Researcher: The target is a DUF4377 domain-containing protein from Bacteroidota: MKQILILIFAICLFSNCSKDDSNNDVNIRLSNVTDMDFKNIIVNTTNYGNLKSNQVSEYKNFNKAYRYAYVELNIGEETYTIQPIDYVGETPLTNGNYTYQLDLVSYNEGFLDLTITLIEE

The starting binder is a nanobody: EVQLVESGGGLVQPGGSLTLSCAASGFTVSTNAMAWYRQAPGKKRELVAGIDSSGRTKYMDSVKGRFTISRDNAKNSVYLQMNSLRAEDTAVYYCATMLIEGGRFRAVWGQGTLVTVSS

In silico complex, binder last:
Amino acid sequence: MKQILILIFAICLFSNCSKDDSNNDVNIRLSNVTDMDFKNIIVNTTNYGNLKSNQVSEYKNFNKAYRYAYVELNIGEETYTIQPIDYVGETPLTNGNYTYQLDLVSYNEGFLDLTITLIEE
Amino acid sequence: EVQLVESGGGLVQPGGSLTLSCAASGFTVSTNAMAWYRQAPGKKRELVAGIDSSGRTKYMDSVKGRFTISRDNAKNSVYLQMNSLRAEDTAVYYCATMLIEGGRFRAVWGQGTLVTVSS
């Protein structure tokens, strides 16, 4: 009885191994942790559309991604961006599901910076 | 306050040389990856050179052998030595980094310095 369950479990694990032939299993969703609605969100070249305050988007697939990304979005009439440094000193994310948590933080001068935090799942 | 200030741009003849400087304040260049970007009129901003915290460098193909990125930790500064300049090197040059604080990343960019290569 117990040995039959082990054999079935092993077959399922073997099937998962046969899908590991590329780095395009990186899935990323966005989390808007601000009190403001985001519109026209682009992450790298991927369109995420709109994301209301305190909401989480659907996952989208990336061939390659990093701990941060190019981000562009609107809040009202204002455009906010993160322009990365082409990932100097960074290693690509391994396959899996991730969240880019997007926040607005005031570091200096009374204006807000768009920030990104990677959350592994 | 975190800041990057570029200097050293100017007008130079083809085949000439310039050294660009990037002075950092509010963070330490030795523990961060640093990069030089440029943007020519009507073109997208492009990576010119990068240096990571271990001192490993990378360059765009068109500048390899002509440009050298370096870091001076004592002066908290990053440099771009540009030799054998060509007209296509005309652009505004920007110093940039990605800072991390409490798990949050943000981009920091300087205001840029103009390099004009013209005879």
């Amino acid at each position: 009885m117990k040995q039959i369950l082990i054999l079935i479990f092993a077959i399922c694990l073997f099937s998962n191994c046969s899908k590991d032939d590329s780095n395009n299993d990186v899935n990323i969703r966005l989390s808007n942790v601000t009190d403001m609605d985001f519109k026209n969100i682009i992450v790298n070249t991927t369109n995420y559309g709109n994301l209301k305050s305190n909401q989480v988007s659907e996952y989208k697939n990336f061939n390659k991604a990093y701990r941060y990304a190019y981000v562009e979005l609107n809040i009202g009439e204002e455009t906010y961006t993160i322009q990365p440094i082409d990932y100097v000193g960074e290693t690509p994310l391994t396959n899996g599901n991730y969240t880019y948590q997007l926040d607005l933080v005031s570091y200096n001068e009374g204006f807000l910076d768009l920030t990104i935090t990677l959350i592994e799942e | 306050e975190v800041q990057l200030v570029e200097s050293g741009g100017g007008l130079v003849q083809p085949g000439g040389s310039l050294t660009l400087s990037c002075a950092a304040s509010g963070f330490t260049v030795s523990t961060n990856a640093m990069a030089w970007y440029r943007q020519a009129p009507g073109k997208k901003r492009e990576l010119v050179a990068g240096i990571d915290s271990s001192g490993r460098t990378k360059y765009m193909d068109s500048v390899k052998g002509r440009f050298t990125i370096s870091r001076d930790n004592a002066k908290n500064s990053v440099y771009l030595q540009m030799n054998s300049l060509r007209a296509e090197d005309t652009a505004v040059y920007y110093c940039a980094t990605m800072l991390i604080e409490g798990g949050r990343f943000r981009a920091v960019w300087g205001q840029g310095t103009l390099v004009t290569v013209s005879s």

How does it sit?

Modeller: Numbering each chain sequentially, the binder's CDR3 rests M98 against target Y68, P84 and I85. Its F105 contacts target R67 and Y68 and hydrogen-bonds backbone to backbone with target I116. Alongside, binder R104 forms a salt bridge with target D103, and binder R106 leans on target Y107. The binder's A33, A35, Y37 and L47 meet the target loop spanning P84 to V88. These structures and all binding changes are computed, not measured.

Researcher: Is binding impaired by A35G/T97P/F105W in the binder?

Modeller: Yes, severely, the predictions say, and no reliable pose emerges. Glycine removes the methyl facing target I85, proline restricts the backbone, and tryptophan needs more room beside target Y68. Any could be responsible.

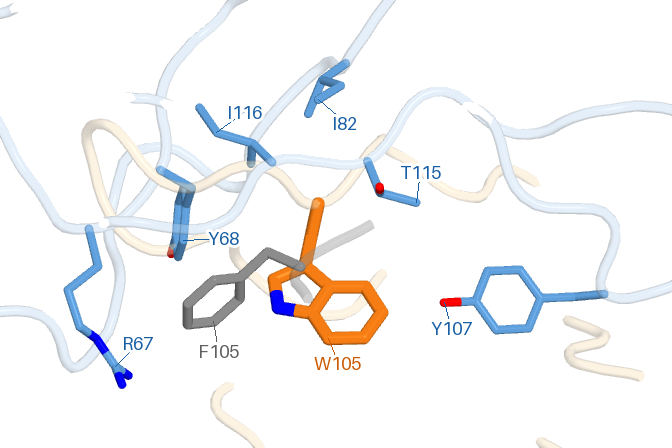
F105W overlaid on the parent pose near target R67, Y68 and I116, with the old side chain gray, the new orange and target residues blue. Only one of the repeated predictions is pictured each time, with dashes for its possible hydrogen bonds; a bond that most other predictions lack is treated as absent in the text.

Researcher: Would M34F/T97I/G103L make a stronger or weaker binder?

Modeller: A much weaker one is predicted, with uncertain placement. The original residues only graze the target, so their contacts explain little. All three grow, perhaps crowding the nanobody's fold or CDR3.

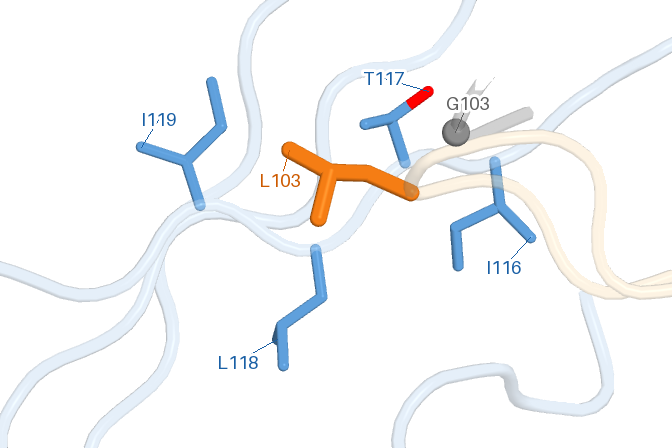
G103L overlaid on the parent pose near target I116 and T117.

Researcher: Is M98S/F105N/A107M an improvement over the parent sequence?

Modeller: No, it is a large predicted step backward, without a settled pose. Small polar groups replace both hydrophobic side chains covering target Y68, probably sacrificing buried surface.

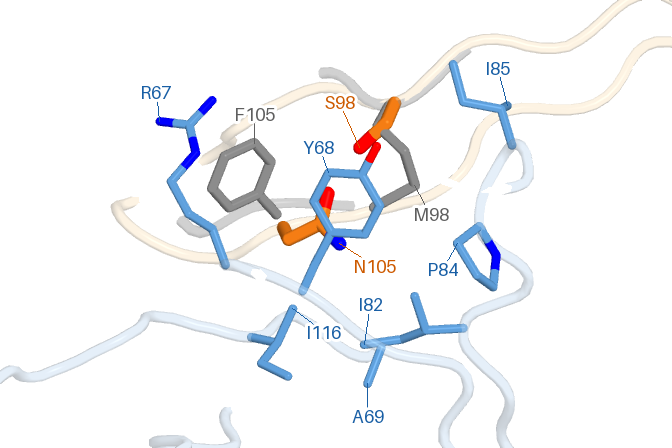
F105N and M98S overlaid on the parent pose near target Y68 and P84.

Researcher: True or false: K58V/F105L/R106T would favor binding.

Modeller: False; it is expected to disfavor binding. In a different pose, binder L105 keeps the backbone bond and meets target Y68, I82, P84 and I116, while binder T106 contacts target T115 instead of Y107. Leucine may partly stand in for phenylalanine, though its effect is not isolated.

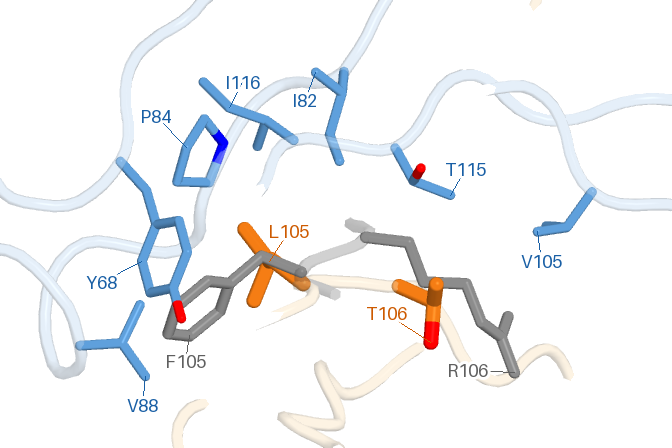
F105L and R106T near target Y68, T115 and I116.

Researcher: How does A33Y/M98L/F105H affect affinity?

Modeller: Predicted affinity falls sharply, and the pose is unresolved. Tyrosine may crowd target V88, which alanine touched, while histidine brings a more polar ring to target Y68.

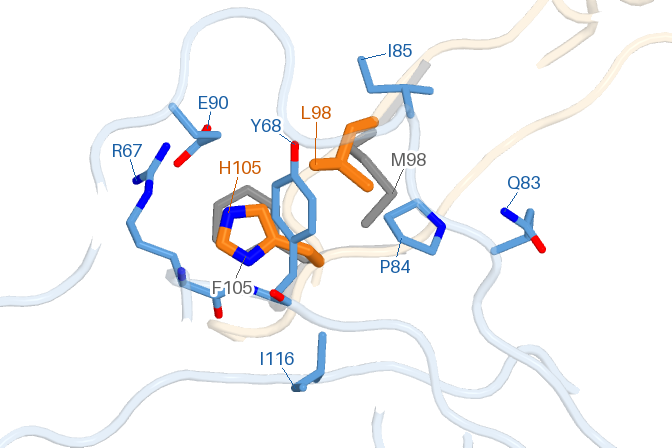
F105H and M98L overlaid on the parent pose near target Y68 and P84.

Researcher: Does M98I/R106M impair binding?

Modeller: Yes, modelled binding is badly impaired, with no dependable placement. Branched isoleucine may fit target Y68 and P84 less readily than flexible methionine, and the binder also loses a charge beside target Y107.

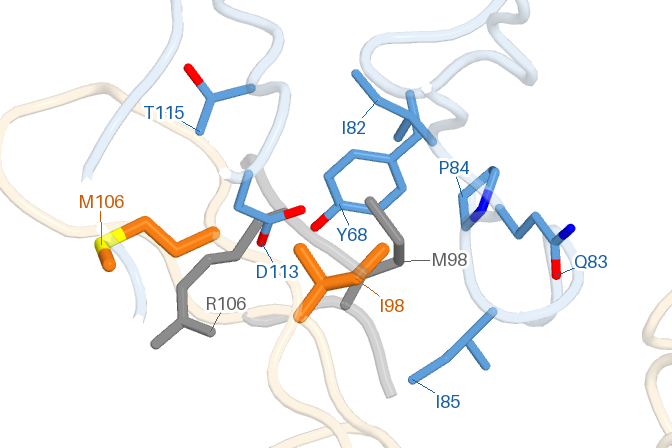
M98I and R106M near target Y68, P84 and D113.

Researcher: Stronger or weaker with D52E/F105T/R106G?

Modeller: Far weaker, by prediction, and no clear pose forms. The binder gives up its ring against target R67 and Y68 and its side chain against target Y107, plausibly leaving CDR3 poorly supported.

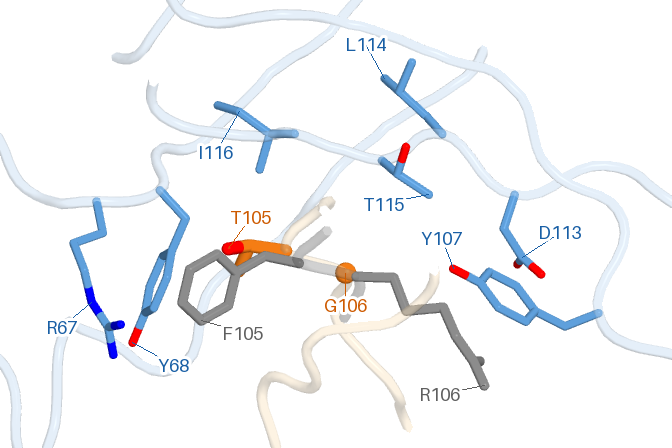
F105T and R106G overlaid on the parent pose near target Y68 and Y107.

Researcher: Does K58E/M98H improve on the parent sequence?

Modeller: No, it is a predicted step backward. Histidine only brushes target Y68 and I85, where methionine packed, and binder E58 has no lasting contact, perhaps repelled by target D86. The pose shifts, with binder Y37 trading its hydrogen bond to target D86's backbone for one to target Q83's.

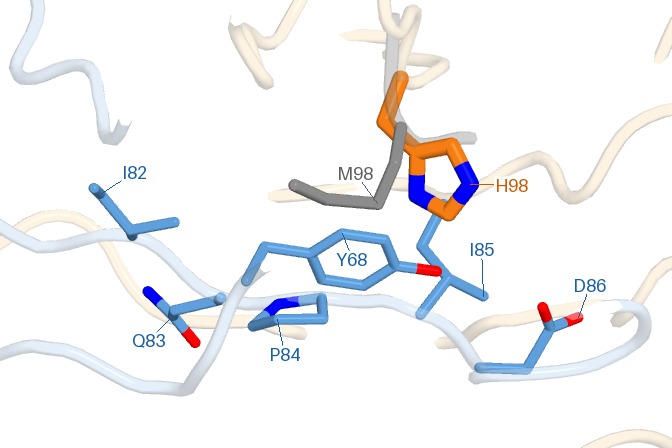
M98H near target Y68, I85 and D86.

Researcher: True or false: A35V/T97I/M98L would help binding.

Modeller: False; computed binding is far poorer and the placement doubtful. All three positions lie by target I85, so bulkier or differently branched groups may fit badly despite being hydrophobic.

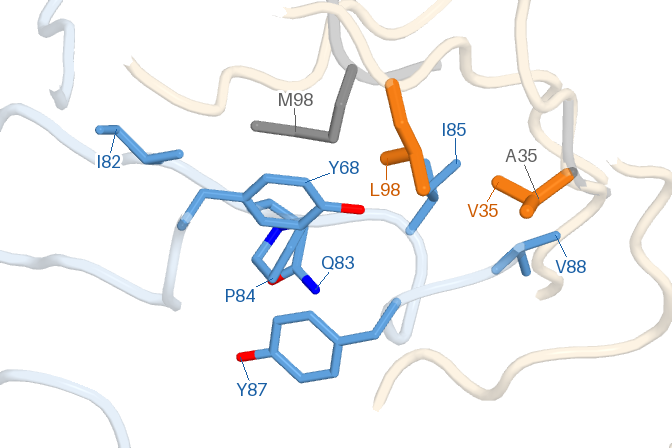
M98L and A35V overlaid on the parent pose near target P84 and I85.

Researcher: What does K58D/M98H/R104Y do to affinity?

Modeller: Expected affinity drops steeply, with no trustworthy pose. Tyrosine cannot reproduce arginine's salt bridge to target D103, which may compound the loss of methionine's packing.

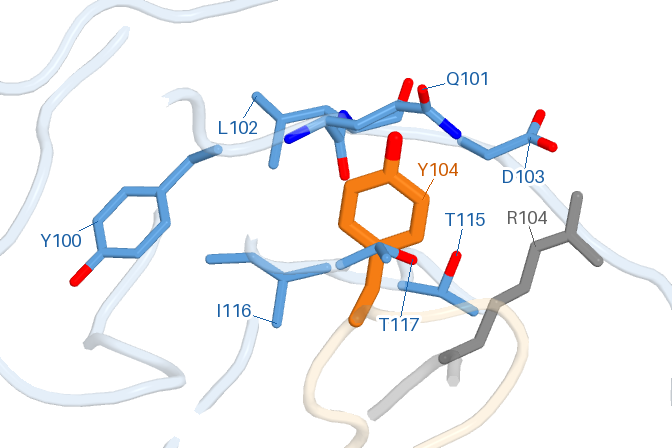
R104Y overlaid on the parent pose near target D103 and T115.

Researcher: Is binding impaired by R104N/R106F?

Modeller: Yes, heavily in the prediction, which leaves the binder's position unclear. The arginines contacting target D103 and Y107 both become neutral, probably a poor match for a surface bearing aspartates.

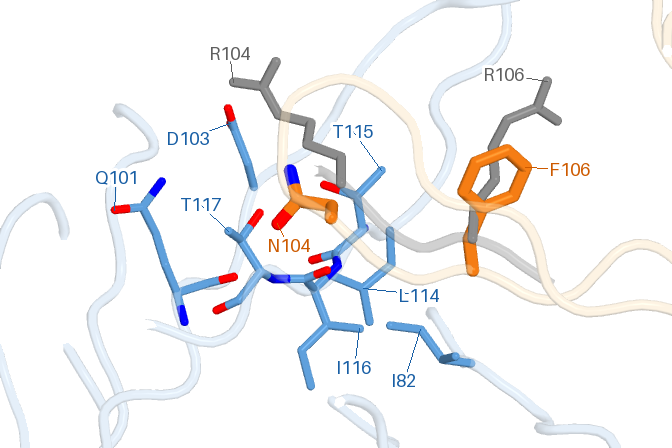
R104N and R106F overlaid on the parent pose near target D103 and T115.

Researcher: Would you call K58H/R106W stronger or weaker?

Modeller: Much weaker, as modelled. Tryptophan still lies against target Y107, but binder A33 loses target V88, and binder Y37 and L47 lose target D86. Preserving a local contact does not ensure that the rest of the interface holds.

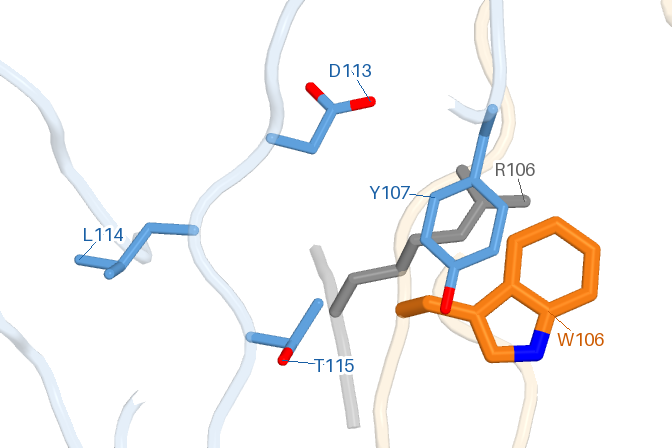
R106W near target Y107 and D113.

Researcher: Is T31L/M98R/R104D an improvement?

Modeller: No, a major predicted setback, lacking a credible pose. Aspartate would face target D103 with a like charge instead of a salt bridge, and arginine would put charge into methionine's largely nonpolar site. Both could hurt.

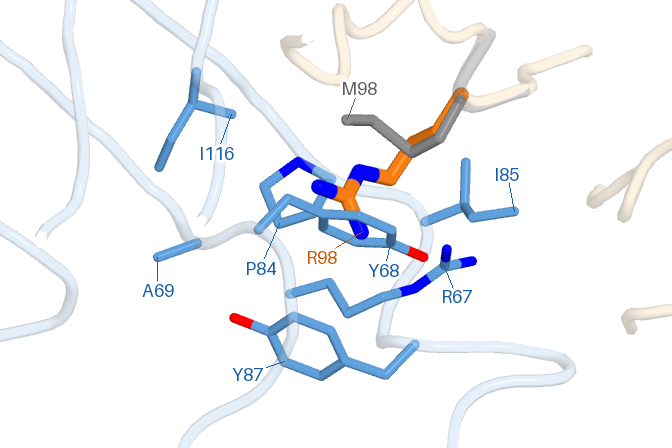
M98R overlaid on the parent pose near target Y68, P84 and I85.

Researcher: True or false: R104Q/F105V/A107G would favor binding.

Modeller: False; it is predicted to disfavor binding strongly, and the arrangement is uncertain. Glutamine lacks the charge to pair with target D103, valine offers target Y68 less surface, and glycine may loosen CDR3.

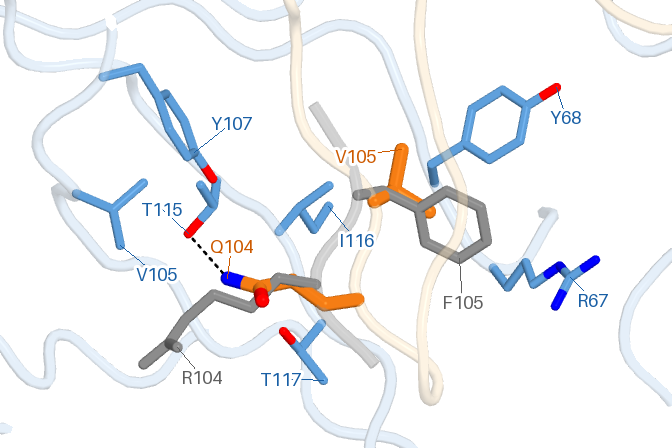
R104Q and F105V near target Y68, V105 and T115.

Researcher: Evaluate the effect of S54D/I100R on affinity.

Modeller: Predicted affinity increases, and this becomes the parent sequence. The substituted residues don't explain why: binder D54 makes no persistent contact, and binder R100 sits near the like charge of target R67. The gain may be indirect. Binder K58 now hydrogen-bonds to target D86's backbone and binder E101 to target Y107, while binder M98 exchanges target I85 for I82.

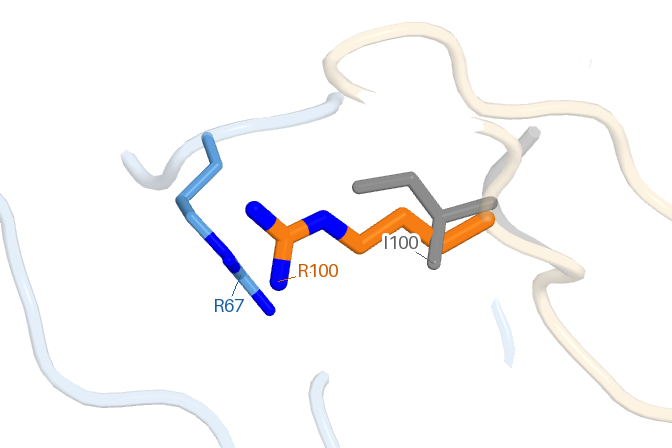
I100R near target R67.

Researcher: Does adding D52Q/K58Y/R104I impair binding?

Modeller: Yes, greatly, by prediction, with no well-defined pose. It replaces the aspartate touching target G89, the lysine bonded to target D86 and the arginine paired with target D103. Losing those polar links is a likely cost.

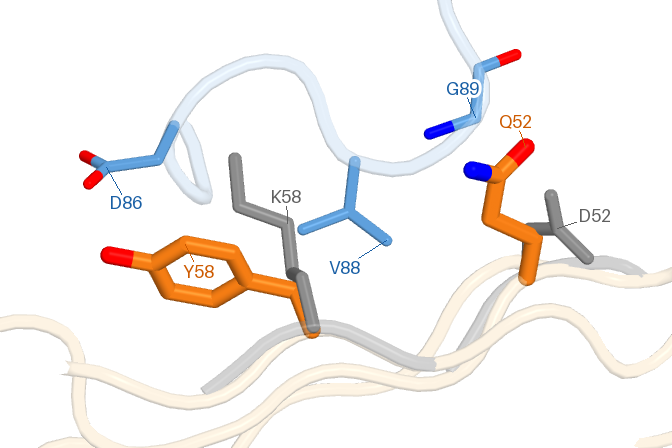
K58Y and D52Q overlaid on the parent pose near target D86, V88 and G89.

Researcher: Would M98I/R100K/R104S be stronger or weaker?

Modeller: Its computed binding is far weaker, and its placement unreliable. Lysine keeps the charge near target R67, so suspicion falls more on the altered packing against target Y68 and serine's inability to form the salt bridge.

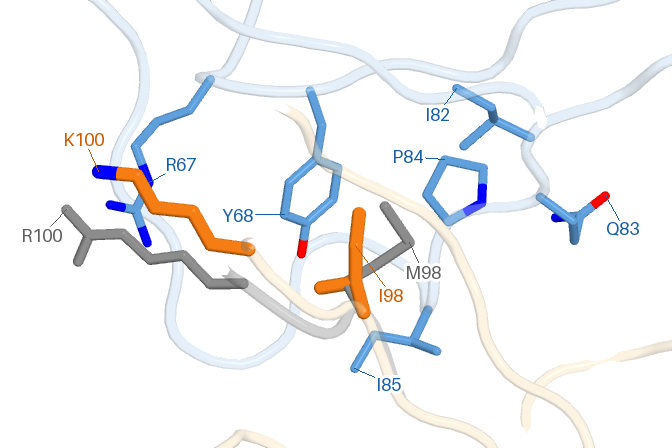
M98I and R100K overlaid on the parent pose near target R67, Y68 and P84.

Researcher: Does R100I/G103D/A107S improve on the parent sequence?

Modeller: Yes, it is a predicted improvement and is carried forward. Restoring isoleucine removes the like charge beside target R67. Binder D103 rests on target T117 and makes a backbone hydrogen bond to it, while binder S107 bonds to target Q83's backbone; glycine and alanine only skimmed those sites. Any of these may help, apparently outweighing the contacts that binder Y37 and L47 lose with target D86.

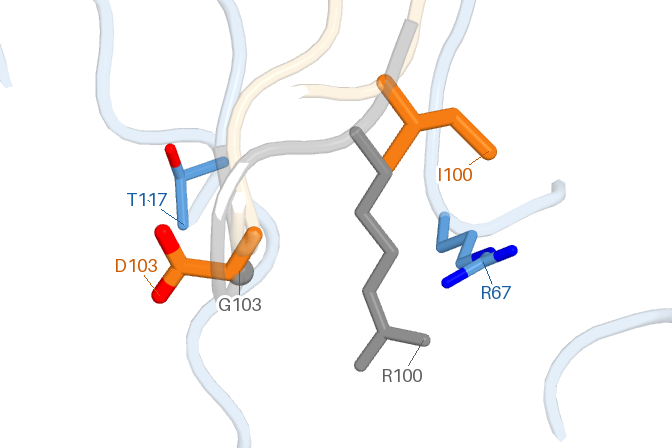
G103D and R100I near target T117 and R67.

Researcher: Which design is best overall?

Modeller: That variant, which carries S54D/G103D/A107S relative to the start and is predicted to bind far better than it: EVQLVESGGGLVQPGGSLTLSCAASGFTVSTNAMAWYRQAPGKKRELVAGIDSDGRTKYMDSVKGRFTISRDNAKNSVYLQMNSLRAEDTAVYYCATMLIEGDRFRSVWGQGTLVTVSS

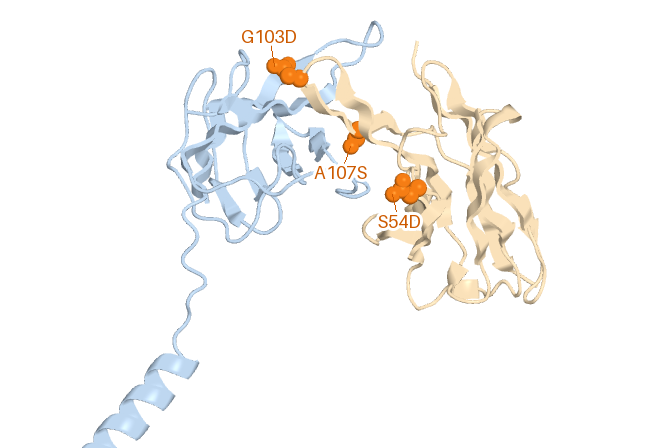
The final complex, with the target pale blue, the binder pale orange and side chains differing from the start as orange spheres.

Researcher: What does this target want from a binder?

Modeller: The substitutions came in groups, so individual preferences are inferences. The predictions favor a hydrophobic center, with flexible binder M98 against target Y68, I82 and P84, and aromatic binder F105 against target R67 and Y68, its backbone paired with target I116. Beside that they favor long, positive side chains: binder R104 and R106 form salt bridges with target D103 and D113, respectively, in the best design.

Around target I85, they favor the binder's small A33 and A35, its aromatic Y37, and its K58 reaching the target backbone. Short polar residues suit binder positions 103 and 107, next to target T117 and Q83. They argue against crowding target I85, putting polar groups into the hydrophobic center, or removing the flanking arginines. Every variant that replaces binder M98, R104, F105 or R106 is predicted to bind worse, even when the replacement looks conservative.